# Antibody variants against a bacterial response regulatory domain

The binder covers a mostly helical surface of a bacterial response regulatory domain-containing protein, where leucines and alanines lie among polar and charged side chains. It is an antibody Fv, with a heavy (VH) and a light (VL) variable domain. All structures and outcomes here are computed predictions, plausible but unconfirmed by measurement.

Target: MQIGVDSQRSIENKRVFVVESDEINSMGLQFMLADENETHVLSSVSAAIDKSQAWPPHLVLLGIGLIRSEGATLINLIKAAMNNVRILLVCDSADDSAVKAALAQGADGTLLTPLRIETVRRKVDSALGRAVPISIPVVRS

Starting design: VH: QVQLQESGPGLVKPSQTLSLTCSFSGFPFNNSLQGIGWIRQPSGKGLEWLAHIFARGVKFYNPSLKSRLTISKDTSKNQVSLKITSVTAADTAVYFCAHFWLSESSQDYWGQGTLVTVSS VL: DIQMTQSTSSLSASVGDRVTITCRASQSIYSYLNWYQQKPGKAVKLLIYYASSLLSGVPSRFSGSGSGTDYTLTISSLQQEDFATYFCQQGKSFDLTFGQGTKLEIK

Predicted structure:
Amino acid sequence: MQIGVDSQRSIENKRVFVVESDEINSMGLQFMLADENETHVLSSVSAAIDKSQAWPPHLVLLGIGLIRSEGATLINLIKAAMNNVRILLVCDSADDSAVKAALAQGADGTLLTPLRIETVRRKVDSALGRAVPISIPVVRS
Amino acid sequence: QVQLQESGPGLVKPSQTLSLTCSFSGFPFNNSLQGIGWIRQPSGKGLEWLAHIFARGVKFYNPSLKSRLTISKDTSKNQVSLKITSVTAADTAVYFCAHFWLSESSQDYWGQGTLVTVSS
Amino acid sequence: DIQMTQSTSSLSASVGDRVTITCRASQSIYSYLNWYQQKPGKAVKLLIYYASSLLSGVPSRFSGSGSGTDYTLTISSLQQEDFATYFCQQGKSFDLTFGQGTKLEIK
């Protein structure tokens, strides 16, 4: 029996955009996610769309304040501009009408504030398709 | 000053393709949240949205008309165009173009409209 | 597709009257509701966005209210220049739809 590390079982580096106008939330998210993801903070949706043309993300974490200021159809625009992207809404309540509208337009879920590292990582991992723990076969020499 | 001006053929025969042009001035069309769209109004009836194109080229179409619609832009000429294929009398309307920001606090700006009649 | 219904197609009122125009959506639109004014031969104007927010430069006699499926435009004291057709429009989805319009005629 041969011991080897299967590189197919490594956590794949995924591209995550943090698009959140609240600086504390955006810095917190970057800190929580940078170890296992390539994480970029963008202060506006237009900057995110522009960057995505050359560097497409797998996941966008979108502050609900931007939905309130720019409308729920922003979800449609992001999904059309960024192929196969998942969107999680950063918000303080799932009962917010802007949150409900954004979910109805195709947002993929929520991250509720106050942000907790375990919850954030689990939800991000799920949105990126990392639901199954990595298993490394043991090979005896 | 922000201005949009529609131009079109005035009269089109049934089964032909209707081509419309929106010429705009007084603003740059370079932000990914800026859009220009087409809306029509048949005589004595309400407004019907047709299509939008955003400055980075993302397009949206009215699903009930999607198979007949093509929207495009020519940034060098400050123009947005709409084509509607296989026209019938139901396509007779005033056609408006409008500039939108995808922002709840921004004004939109509409052209004055151009009448297109589909008749033999 | 979200249908927008303005049950009143025409409304007559006098200068100084308080006027209300109603709009109903076929499903909840979460206050993503705009009101437009259209005068004959003139460009269409946005008056109110997000159900109740007045666009800059729009007279304060205009106000909007409502939530869910039911929305109202109010003109608190009708002026002669308010003679126009008023449309509601849902902005919840990009499949934009308009109400049929309510024509406001001054006696």

Numbering runs sequentially along each chain and follows no antibody scheme. Binder residues carry VH or VL, and all others belong to the target. Each variant is built on and compared with the incumbent, the best design so far.

## CDR-H1 and the surface from S46 to L77

When VH S32A and VL F94A are introduced into the starting design, predicted binding improves greatly. In CDR-H1, VH S32 rests against I49; alanine keeps that contact, adds packing on S46 and forms a backbone hydrogen bond to it. In CDR-L3, replacing phenylalanine gives up T73 but retains N76 and adds a backbone hydrogen bond there. Smaller side chains may let both loops settle closer, though neither mutation can take the credit alone. Both are carried forward.

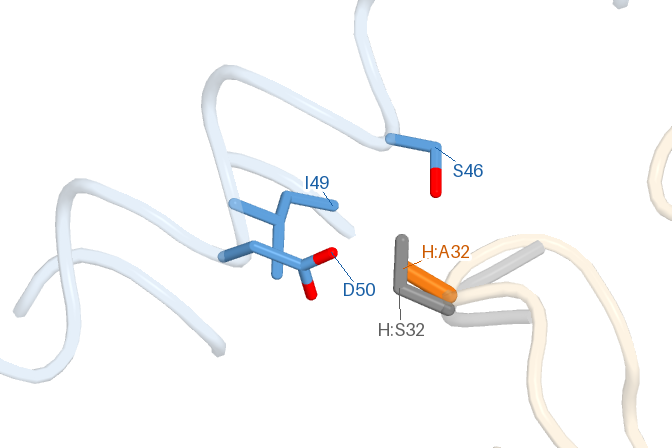
VH S32A beside S46, I49 and D50, with the old side chain gray, the new one orange and target residues blue. These views use one predicted model apiece and draw its polar contacts as dashes; only those that persist from model to model count as bonds in the text.

Combining VH L33Y with VH L102V renders the binder far less potent in the model. In the incumbent, VH L33 lies against E70, while VH L102 in CDR-H3 covers T73, L74 and L77. The variant cannot be placed reliably, so its contacts are unknown. Tyrosine may crowd its site, or valine may fall short of the target's leucines.

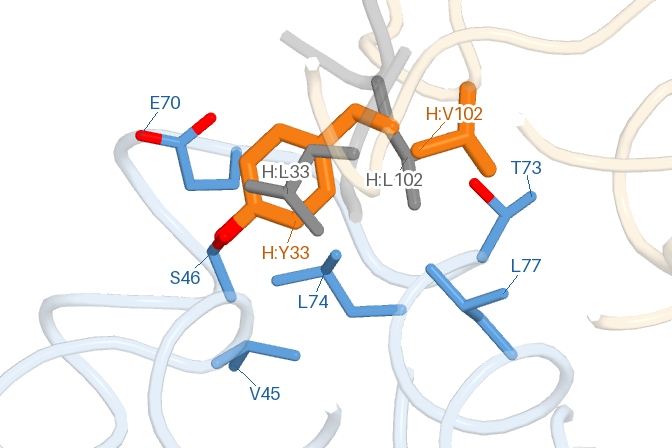
VH L33Y and VH L102V with V45, S46, E70, T73, L74 and L77.

With VH A32Y and VH L102N, the predicted hold on the target loosens sharply. No dependable binding geometry emerges. A large ring may not fit where alanine meets S46 and I49, and a polar amide is probably a poor substitute for leucine against L74 and L77.

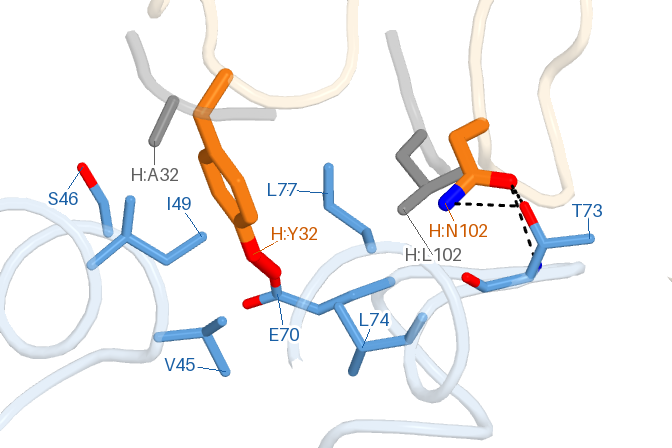
VH A32Y and VH L102N with S46, I49, T73, L74 and L77.

When VH V58I and VL Y30S enter the incumbent, computed binding declines steeply. VH V58 in CDR-H2 ordinarily sits on L77, A80 and A81, and VL Y30 in CDR-L1 lies against K100 and A101. The variant's placement is uncertain, but isoleucine could overfill a close fit, and serine offers little of the ring's packing surface.

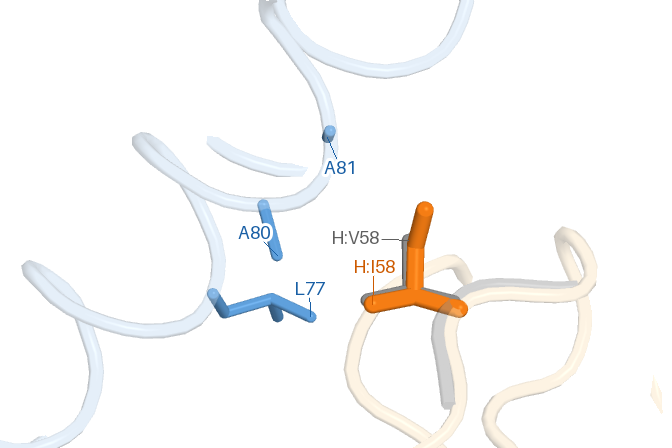
VH V58I next to L77, A80 and A81.

VH L33V and VH L102I together make for a weaker predicted binder. VH V33 touches L77 instead of E70, while VH I102 keeps T73, L74 and L77 and also reaches E70. These contacts do not readily explain the loss, although branching near the backbone could strain either loop. The incumbent stands.

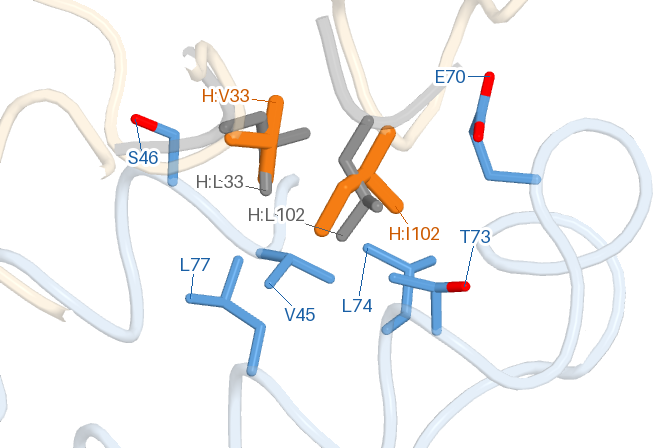
VH L102I and VH L33V among V45, S46, E70, T73, L74 and L77.

## CDR-L3 and the surface around N76 and Q105

With VL K92L and VL A94Y, the modelled hold tightens. VL K92 contacts Q105 and makes backbone hydrogen bonds to T73 and Q105; leucine loses those bonds but packs against both A101 and Q105. VL Y94 preserves the alanine's packing and backbone bond at N76. Nonpolar contact with A101 is a plausible source of the gain, though the two effects cannot be separated. Both mutations join the incumbent.

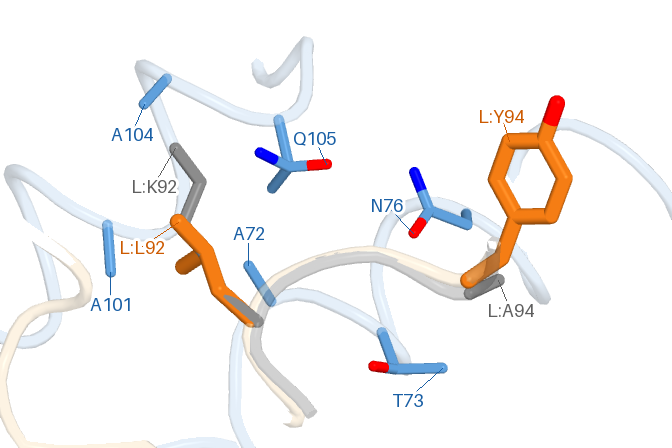
VL K92L and VL A94Y with T73, N76, A101 and Q105.

When VH F60Y and VL Y94N are introduced, predicted binding falls markedly. VH F60 spans N76, L77 and A80, whereas tyrosine trades that packing for a hydrogen bond to the N76 backbone. VL N94 touches T73 and loses both packing and its backbone bond at N76. The new polar bond seems too little to repay what both chains surrender on this helix.

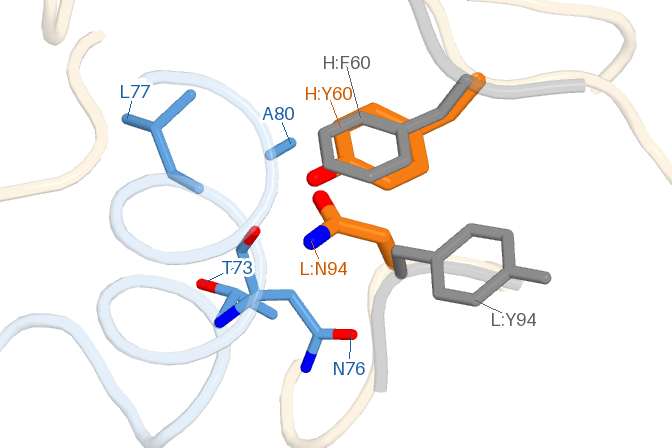
VH F60Y and VL Y94N around T73, N76, L77 and A80.

VH E104L with VL Y94M renders the binder more potent in prediction. VH E104 only grazes S69 and E70; leucine lies against S69, E70 and the loop residue G71, and its backbone hydrogen-bonds to that of S69. Removing a negative charge near E70 may also help. The flexible VL M94 keeps the interactions with N76 and adds T73. Either mutation could contribute, and both are kept.

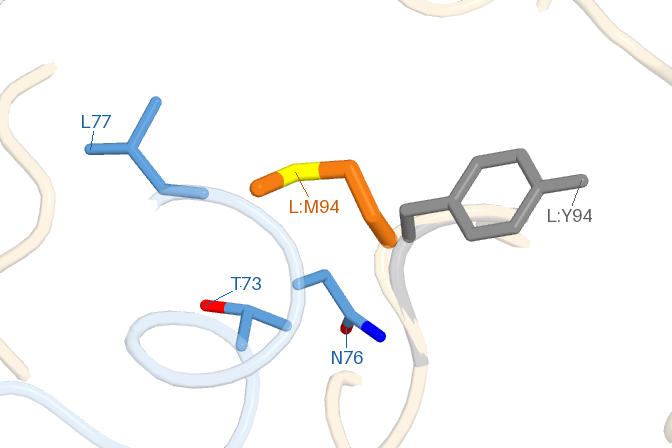
VL Y94M beside T73, N76 and L77.

## The VH loops along S46, E70 and L77

With VH A32I and VH S103R, the binder's grip is expected to loosen. Isoleucine still meets S46 and I49, but the backbone bond to S46 disappears, as does the hydrogen bond from neighbouring VH N31 to S46. VH R103, like the serine, only brushes S69 and E70. Extra bulk probably displaces CDR-H1, though a cost from arginine cannot be excluded.

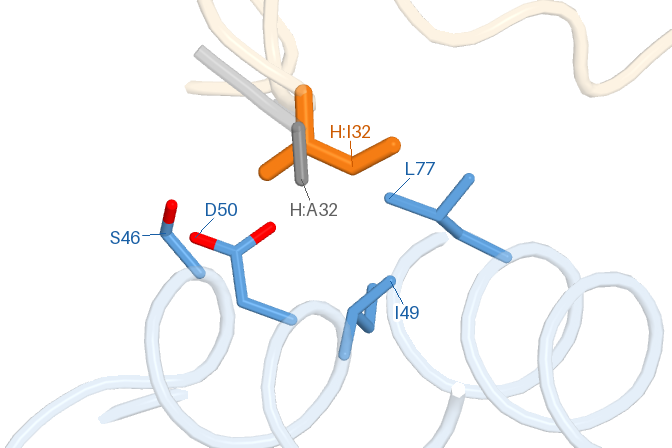
VH A32I with S46, I49, D50 and L77.

When VH F54Y and VH L102I are placed in the incumbent, predicted binding holds about steady. Either ring at VH 54 rests on L77. Isoleucine exchanges T73 for E70 while retaining L74 and L77. Nearby, VH L33 gains S46 and L74, and VH S103 forms a backbone-to-backbone hydrogen bond with E70. Isoleucine thus appears tolerable in this setting, but the rearrangement brings no clear advantage and neither mutation is kept.

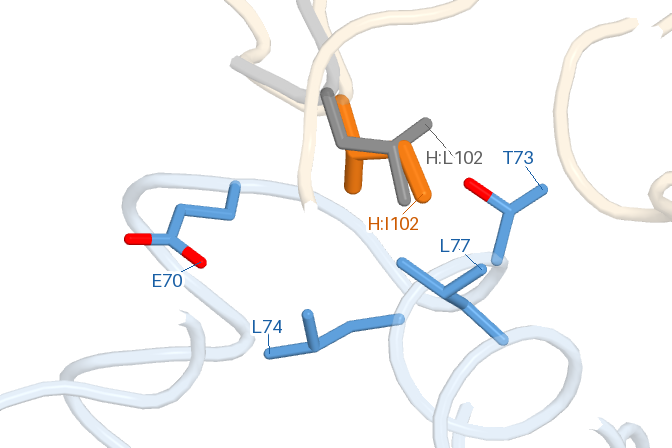
VH L102I against E70, T73, L74 and L77.

VH L33H and VL M94Y leave the binder much less potent in the model. VH L33 now contacts V45; histidine keeps this, adds S46 and E70, and hydrogen-bonds to E70. However, VH N31 loses its bond to S46, and VL Y94 retains N76 without reaching T73. Those losses, perhaps with the cost of burying a polar ring, may outweigh the added contacts.

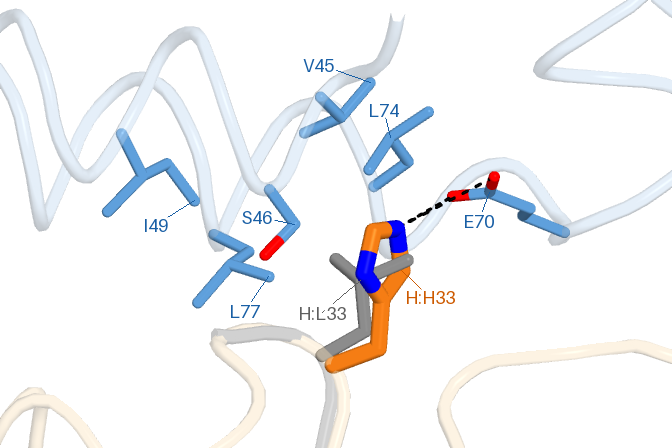
VH L33H among V45, S46, I49, E70, L74 and L77.

With VH S103K and VL L96I, the computed hold is essentially unchanged. Lysine skims S69 and E70 as serine does, and neither side chain at VL 96 engages the target consistently. VH L102 loses T73 at little apparent cost. Both mutated positions seem peripheral to binding, and the incumbent stays.

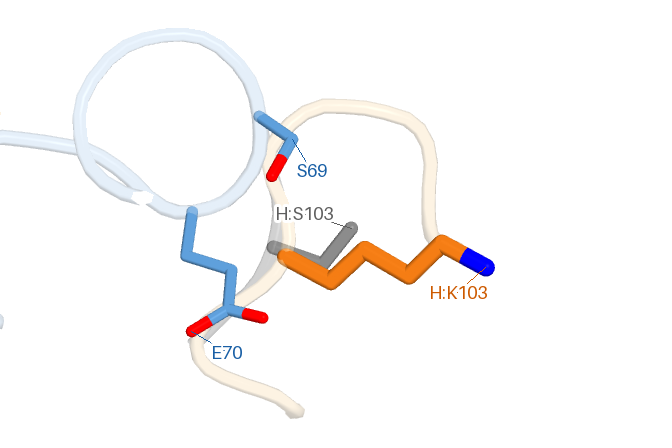
VH S103K near S69 and E70.

## The helical faces at L77 and A101

When VL L92N and VL M94N are introduced, modelled binding declines. VL N92 replaces packing on A101 and Q105 with a backbone hydrogen bond to Q105. VL N94 keeps T73 but lets go of N76, as it does in the earlier variant carrying it. Short polar side chains appear to cover this surface less well than leucine and methionine.

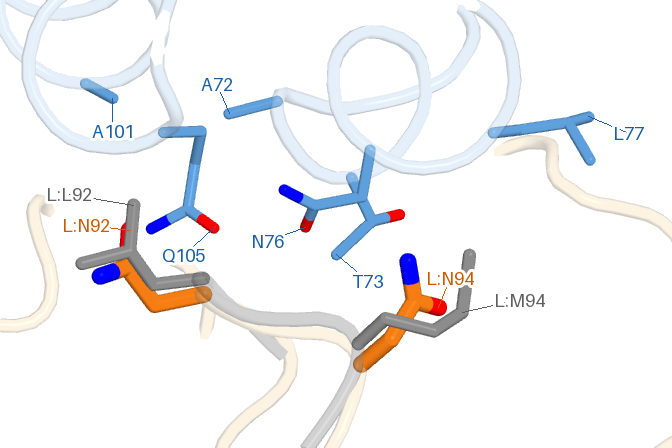
VL M94N and VL L92N with T73, N76, A101 and Q105.

VH F54N paired with VL Y50N lowers the binder's predicted potency. Asparagine at VH 54 scarcely reaches L77, and VL 50 in CDR-L2 loses its faint contact with S97. Elsewhere, VH V58 loses L77, VH L102 loses T73, and VH L104 loses its backbone bond with S69. One or both rings may therefore help hold the surrounding loops in position.

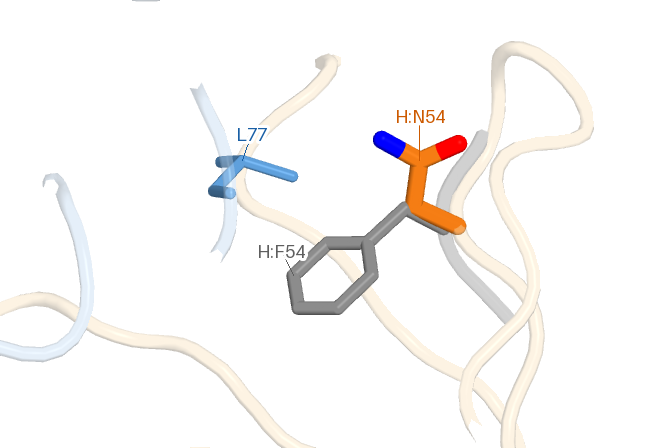
VH F54N beside L77.

With VH A32Q and VL Y30R, the expected hold loosens severely. The model finds no trustworthy arrangement for the complex, so explanations are tentative. Glutamine may be too large for the alanine's place at S46 and I49, while arginine replaces the ring against K100 and A101 with a positive charge that K100 could repel.

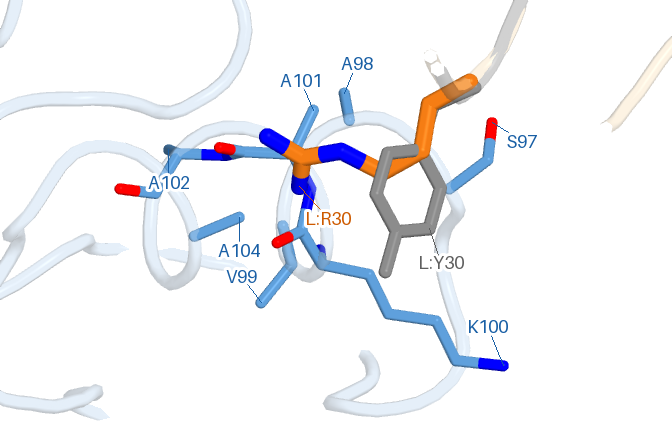
VL Y30R, laid onto the incumbent's pose, with S97, K100, A101 and A104.

## The interface as a whole

The best design overall carries VH A32, VH L104, VL L92 and VL M94 in place of the starting residues, and is predicted to bind far better than the start.

Its sequence: VH: QVQLQESGPGLVKPSQTLSLTCSFSGFPFNNALQGIGWIRQPSGKGLEWLAHIFARGVKFYNPSLKSRLTISKDTSKNQVSLKITSVTAADTAVYFCAHFWLSLSSQDYWGQGTLVTVSS VL: DIQMTQSTSSLSASVGDRVTITCRASQSIYSYLNWYQQKPGKAVKLLIYYASSLLSGVPSRFSGSGSGTDYTLTISSLQQEDFATYFCQQGLSMDLTFGQGTKLEIK

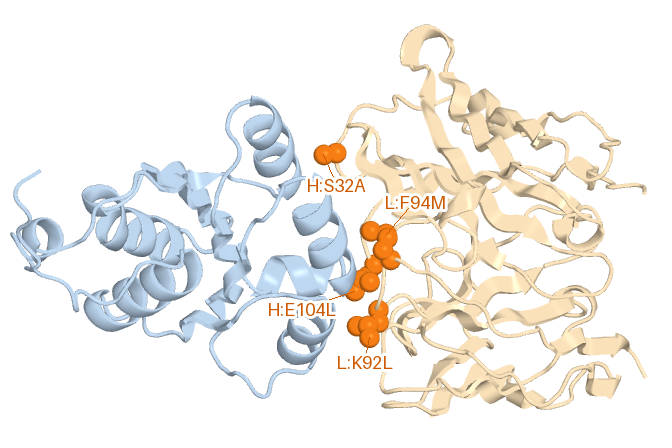
The whole final complex, with the target pale blue, the binder pale orange and side chains that differ from the start as orange spheres.

Because mutations come in pairs, preferences at single positions are inferences. The predictions favor a nonpolar centre around L77: an aromatic ring at VH 54, valine at VH 58, phenylalanine at VH 60 and leucine, or possibly isoleucine, at VH 102. Beside it, they favor a small VH A32 and a nonpolar VH L33, with the hydrogen bonds to S46 intact. The best design also retains the salt bridge from VH R56 to D50 and the packing of VL Y32 on G71, A72 and A101, though neither position is varied.

Around this centre, the model prefers leucine at VH 104 along S69 to G71, leucine at VL 92 on A101 and Q105, methionine at VL 94 across T73 and N76, and tyrosine at VL 30 against K100. It disfavors bulk at VH 32, short polar replacements for packing residues, and new hydrogen bonds that come at the expense of established contacts.